Designing a minibinder against MopA

The target is the molybdenum-pterin-binding protein MopA from Marinomonas, possibly a single domain of it: MSTSARNQFNAIIRTLNDGAVNSEVILDIGAEQSLVAIITQASRKSHDLKVGQTCTALIKASSVILSSDTKITTSARNKLVGTISTIETGAVNSDITLDIGGGLRVSAVVTNASTQALGLAVGNSACALFKAPSVILMVS

The starting binder has 77 residues: GYEVLYRDDDRLELRAEFNGKRYFIYEKDSAFILIMENGKPTTIILGLPEDSTTDKVSLDQLEDNLDEILEYVDENN

Co-folded model of the target and the binder:
């Protein structure tokens, strides 16, 4: 049996910032954590996204970058700090899950070489990074 | 995977199968609408790539995330 690794968060839209061609969406996911998505302004308007609306934020695990430096700053708008809770090692890649508090978890699929080079181990601190366009919003 | 049912400059319609169920996906208003057979529609709003010169979503972005999208919808219907 094969399943895709994915991250999903129940979210509430906190902020909508419209630009000329895009809209920035700030999402509350609980545990005092937030995510940033960037979508087309046309999508925001046509589907009538509003502050206070619930949605699901979905990010595939292979889009998540891990760093052992929880203080790192990058151009990725999304950073979730946590503790590594599981590492499942495959032939080439590992599936690594972080506990980020409040019962929330985030998973990344990274190469085994990266896991070794960064010294990633269960119990260690790390952060998950991903770009705003990698966040998919799902509204039912 | 998926099968393209129809495509032109303004319209894209797809069929996918996941976990024994059929899904229809079509572009509407700069998003994709995904409908499981006999299910409620789900609006899928994809991110805008940083170097995009268009406000249209692309099949490539949908493809990159399709398995994750279908798994989510299957688990929540």

The site centres on the target strand running from I136 to V139. The binder's fifth strand pairs with it, making backbone hydrogen bonds from binder T43 and I45 to target V139 and L137. On one side, binder loops meet the target stretch from I38 to H47. On the other, the binder's helix lies across target R6, Q8, T56, L58 and K60.

All the structures and outcomes here are a structural model's predictions, plausible but never checked by experiment. Each variant is built from, and compared with, the parent sequence, meaning the best design up to that point. Mutated positions always belong to the binder.

E to Y at position 71, in the helix, leaves the ranking about where it was. The glutamate forms a salt bridge with target R6 and a hydrogen bond to the backbone of target S4, whereas the tyrosine rests against target A5. Binder E75 also loses its bridge to target R6, so these polar links seem dispensable here. The parent sequence stays.

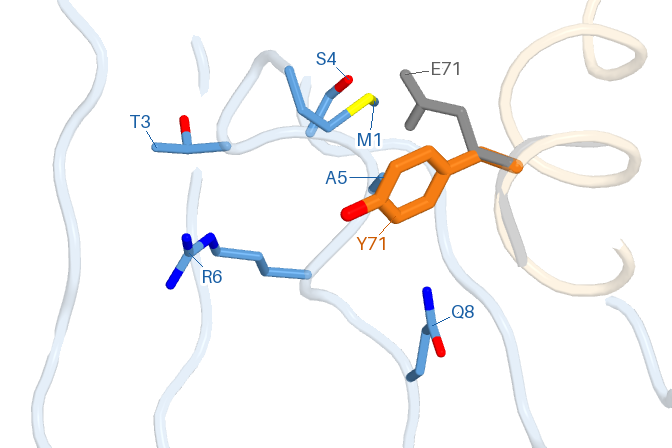
E to Y at position 71 near target S4, A5 and R6, with the old side chain gray, the new one orange and the target's residues blue. The close-ups each come from a single predicted structure, whose polar contacts are dashed; the text follows the consensus of the predictions, so the two can differ.

E to D at position 68 also ranks level with the parent sequence and is not kept. The shorter acid still touches target R6 but no longer reaches K60, and binder E71 lets go of target S4, at no apparent cost.

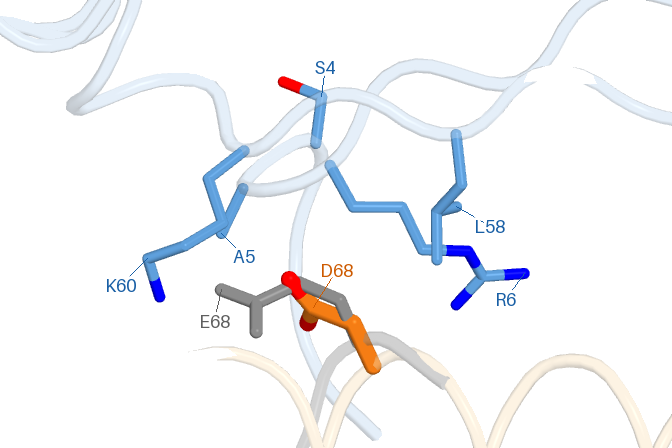
E to D at position 68, with target R6, L58 and K60.

Combining S to F at position 30 with I to K at position 45 ranks far lower. In the parent sequence, the loop serine touches target S43 and the strand isoleucine sits against target I39 and L49. The variant cannot be placed reliably on the target, so its contacts are unknown. A charge among those hydrophobic residues is a plausible cause, but the bulky ring at 30 could contribute too.

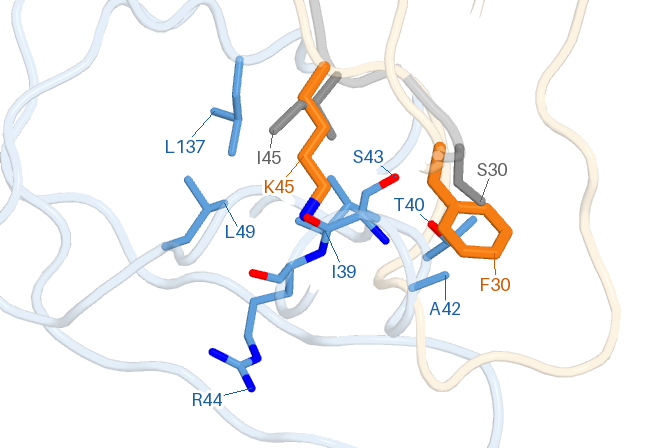
S to F at position 30 and I to K at position 45, overlaid on the parent's pose beside target I39, S43 and L49.

D to E at position 67 makes no real difference to the ranking. The longer helix side chain turns a glancing contact with target S4 into a fuller one, while binder E71 stops resting against that serine, which looks like an even trade.

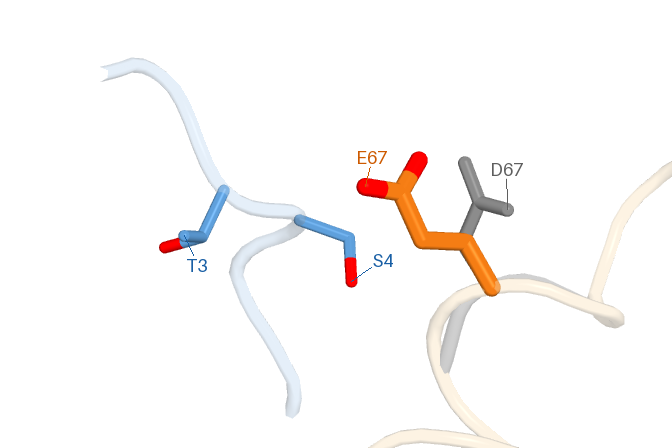
D to E at position 67, with target T3 and S4.

T to I at position 42 ranks higher and becomes the new parent sequence. This position on the pairing strand lies against target M138 both before and after. Isoleucine keeps the beta branching that suits a strand while replacing a hydroxyl with hydrocarbon, so it probably makes a better hydrophobic partner for the methionine.

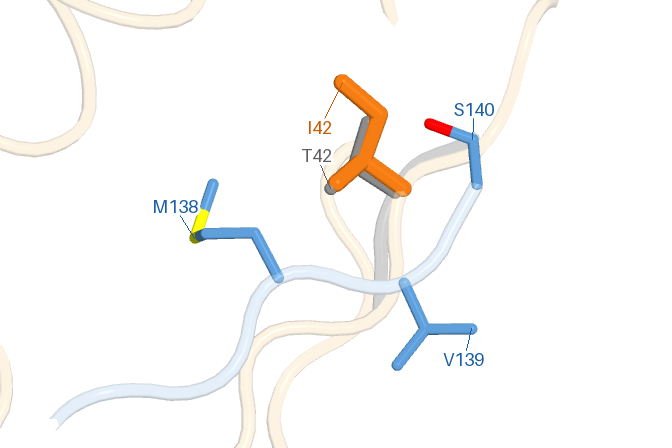
T to I at position 42, with target M138, V139 and S140.

A variant with E to Q at position 50 and E to R at position 75 ranks lower. Loop residue 50 gives up only a faint contact with target K131. Helix residue 75 loses its salt bridge to target R6, and the arginine merely grazes target S4, R6 and Q8. Binder I44 and Y72 also lose contact with target M138 and R6 respectively, and binder L48 loses its backbone bond to target I38. Repulsion between the arginines is a reasonable guess, though neither mutation is tested alone.

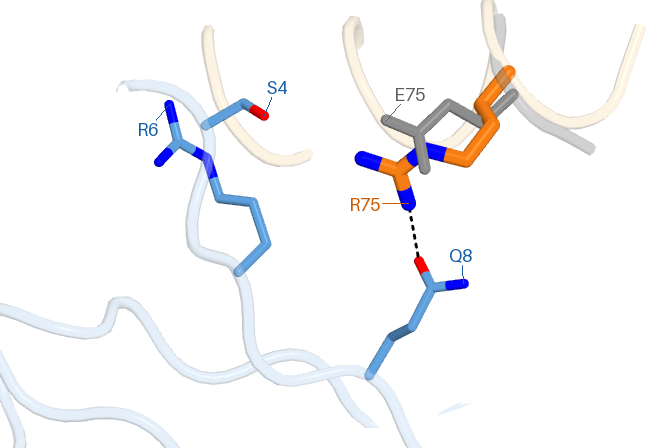
E to R at position 75, with target S4, R6 and Q8.

With P to V at position 41 and E to D at position 71, the ranking holds steady and neither is adopted. The proline only brushes target S140, and the valine finds no lasting partner. The aspartate preserves the salt bridge to target R6, so either length of acid appears to serve. Contacts around target H47 reshuffle without net benefit.

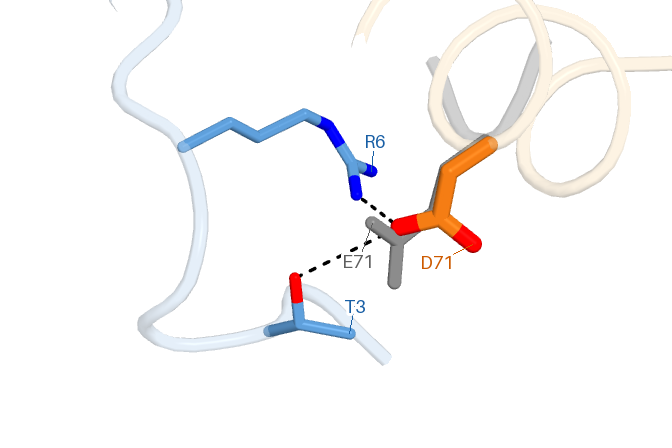
E to D at position 71, with target T3 and R6.

I to W at position 44 ranks far lower. Both side chains touch target M138 from the pairing strand, and the one loss elsewhere is a backbone hydrogen bond from binder K28 to target H47. The contacts hardly explain so large a drop. Perhaps the indole is too bulky to sit comfortably where the two strands meet.

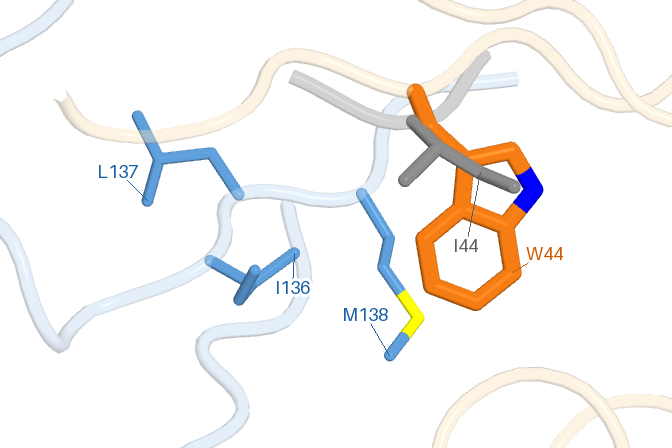
I to W at position 44, with target I136, L137 and M138.

Pairing K to R at position 28 with E to R at position 75 ranks lower. Residue 28, on the third strand, keeps its backbone bond to target H47. Residue 75 trades its salt bridge with target R6 for a light touch on Q8, and binder Y72 again comes away from target R6. Both variants with arginine at 75 fall, which suggests, without isolating it, that positive charge is unwelcome there.

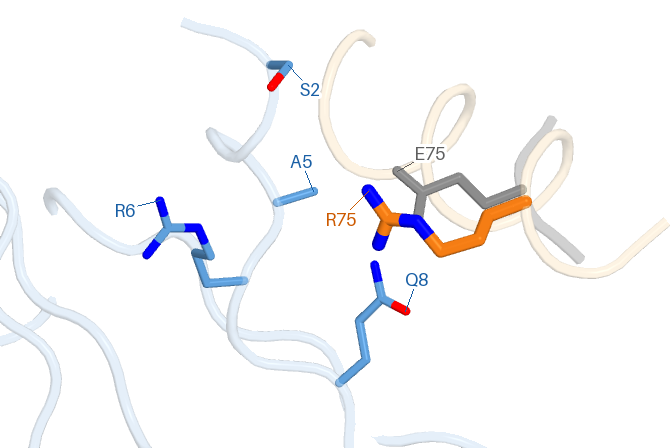
E to R at position 75, with target A5, R6 and Q8.

P to T at position 41 together with I to F at position 45 ranks higher, and both enter the parent sequence. The threonine only skims target V139 and S140. The phenylalanine retains the isoleucine's contacts with target I39 and L49 and its backbone bond to L137, and its ring also meets target S43, H47, L137 and V139. Nearby, the backbone bond to target I38 passes from binder L48 to G47. Fuller filling of the largely hydrophobic pocket between the target's helix and strand is the likeliest explanation, although the two mutations are not separated.

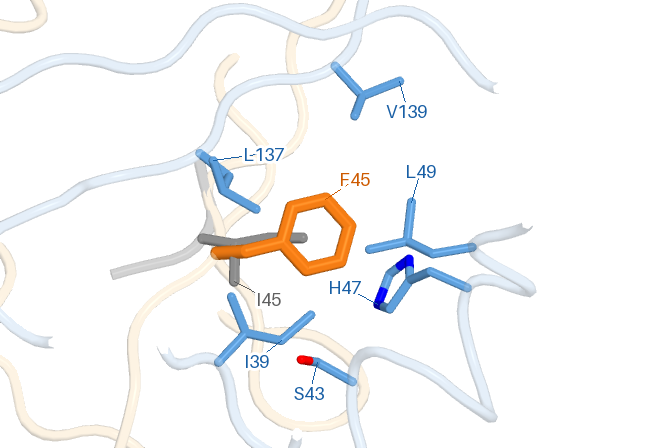
I to F at position 45, with target I39, S43, H47, L49, L137 and V139.

F to Y at position 18 plus D to K at position 67 ranks on a par with the new parent sequence. Neither the strand position nor the helix position has a persistent target contact before or after, which may be why even a charge reversal is tolerated.

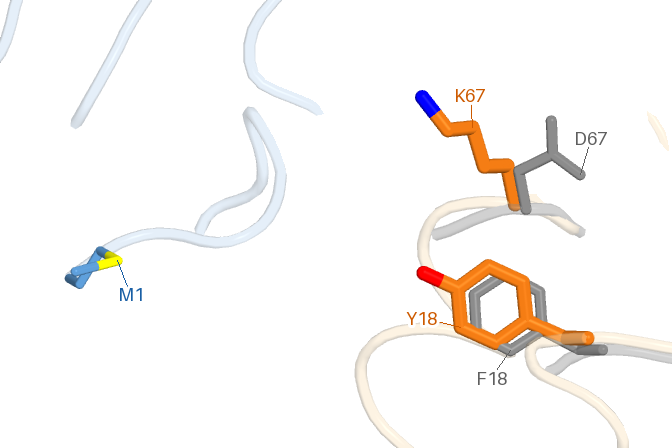
F to Y at position 18 and D to K at position 67, with target M1.

The variant carrying I to M at position 44 and E to Y at position 71 ranks lower. Methionine makes fuller contact with target M138. Tyrosine stays against target R6 but gives up the salt bridge and the contacts with target T3 and S4. Binder Y72 and E75 also lose interactions with target R6, and gains such as a bridge from binder E50 to target K131 do not compensate. Since the tyrosine alone is neutral in the starting binder, suspicion falls on the flexible, unbranched methionine or on the combination.

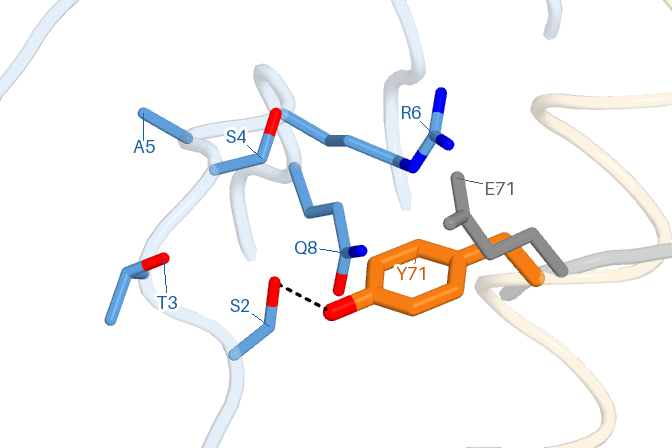
E to Y at position 71, with target T3, S4 and R6.

V to I at position 4 with D to G at position 55 ranks higher, so both are carried forward. Residue 4, on the first strand, does not engage the target, and loop residue 55 just shifts a marginal contact from target A42 to T40. Elsewhere, binder K28, I44 and L48 gain contacts with target H47, M138 and N22 respectively, while binder G47 and I69 lose theirs with target I38 and M138. The direct contacts do not explain the gain. A more flexible loop or altered packing within the binder might let it settle better.

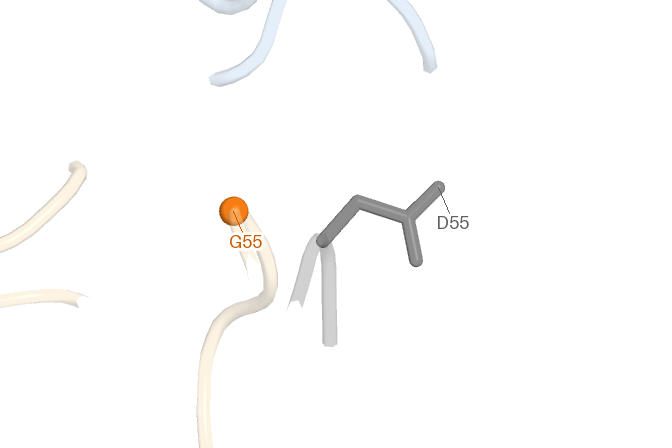
D to G at position 55, with the old binder overlaid on the new pose and no target residue near enough to draw.

S to G at position 30 neither raises nor lowers the ranking appreciably. The serine lies against target T40 and S43, which glycine scarcely reaches, so this loop side chain seems to contribute little. The parent sequence keeps its serine.

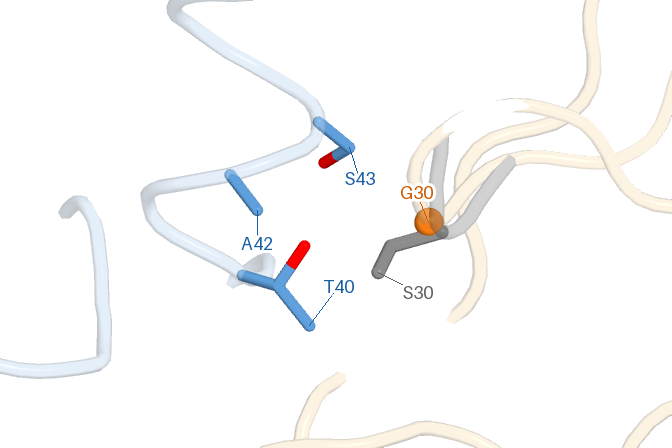
S to G at position 30, with target T40, A42 and S43.

T to E at position 53 and N to H at position 65 together rank much like the parent sequence and are not retained. Loop residue 53 has no stable partner on the target in either form. In the helix, histidine keeps the asparagine's contact with target I136 and adds K60, a reminder that an extra contact need not improve a design.

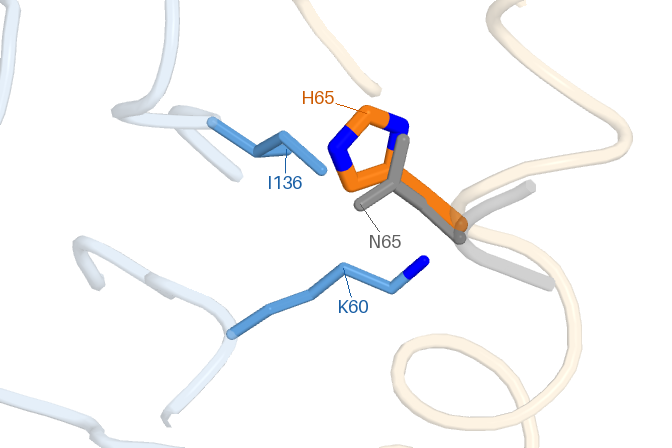
N to H at position 65, with target K60 and I136.

When I to W at position 44 comes with E to Q at position 68, the variant ranks far lower. The tryptophan still meets target M138. The neutral glutamine keeps target K60 but loses R6, and binder D29 gains hydrogen bonds to target S43 and S46. Tryptophan alone produces a large drop in an earlier parent sequence, so it is probably the main cause.

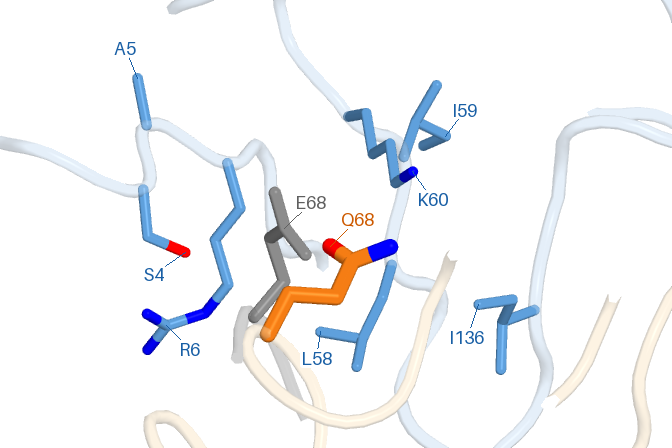
E to Q at position 68, with target R6, L58 and K60.

F to S at position 45 ranks far lower. The backbone bond to target L137 survives, but the small polar side chain reaches only target I39, leaving the rest of the pocket vacant. New backbone bonds to target I38 and T40 do not rescue it. This single mutation shows that the side chain at 45 matters to the predicted binding, beyond the strand pairing itself.

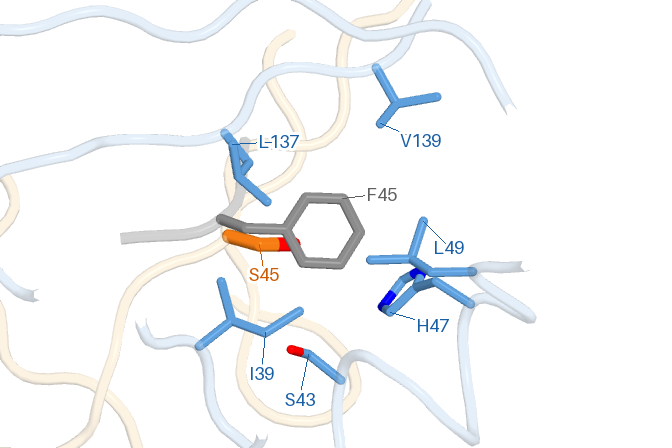
F to S at position 45, with target I39, H47, L49, L137 and V139.

I to M at position 44 alongside E to L at position 71 ranks far lower as well. Methionine maintains contact with target M138, but leucine loses the glutamate's hydrogen bond to target T3 and bridge to R6 and finds nothing in their place. Binder L48 loses its backbone bond to target I38, and binder K28 and Y72 no longer rest against target H47 and R6. Both methionine variants fall, so the loss of isoleucine is a likely factor, with the leucine perhaps adding to it.

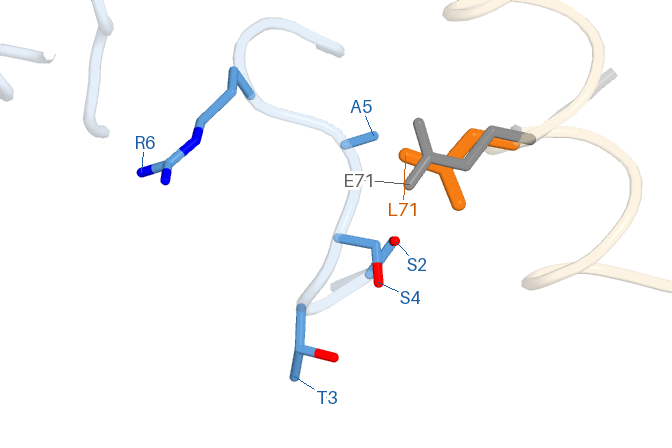
E to L at position 71, with target T3, S4 and R6.

L to Q at position 48 with N to H at position 65 leaves the ranking essentially unchanged, and the parent sequence stands. The loop glutamine loses target V21 and N22 but retains I39, T40 and the backbone bond to I38. Histidine touches target I136 as asparagine does. Position 48 apparently tolerates a polar side chain.

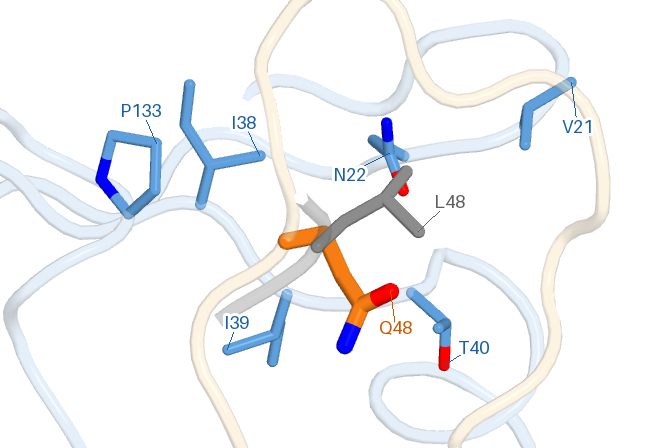
L to Q at position 48, with target V21, N22, I38, I39 and T40.

The best design overall ranks far higher than the start and has a confidently predicted interface. It carries V to I at position 4, P to T at position 41, T to I at position 42, I to F at position 45 and D to G at position 55: GYEILYRDDDRLELRAEFNGKRYFIYEKDSAFILIMENGKTITIFLGLPEDSTTGKVSLDQLEDNLDEILEYVDENN

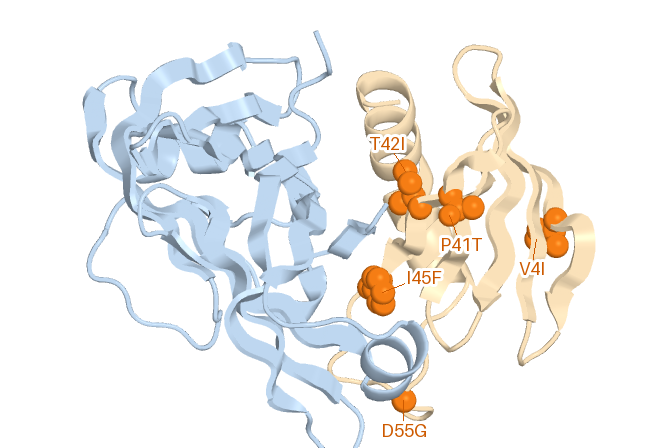
The whole final complex, with the target pale blue, the binder pale orange and the side chains that differ from the start as orange spheres.

For this target, the predictions favor a binder strand that pairs with target L137 and V139 through the backbone of positions 45 and 43 and carries well-fitted hydrophobic side chains. That means phenylalanine at 45, in the pocket lined by target I39, H47 and L49, and isoleucines at 42 and 44 against target M138. They disfavor serine at 45 and tryptophan at 44 and, on the evidence of paired mutations, lysine at 45 and methionine at 44.

On the binder's helix, the favored design surrounds target R6 with E68, E71, Y72 and E75. Individual salt bridges can be lost without penalty, but arginine at 75 is best avoided. Binder Y72 is never mutated, though every variant seen to lose its contact with target R6 ranks lower. Binder I4 and G55 are favored as a pair, for unclear reasons, while positions 30, 48, 65 and 67 each accept some substitution with little predicted effect.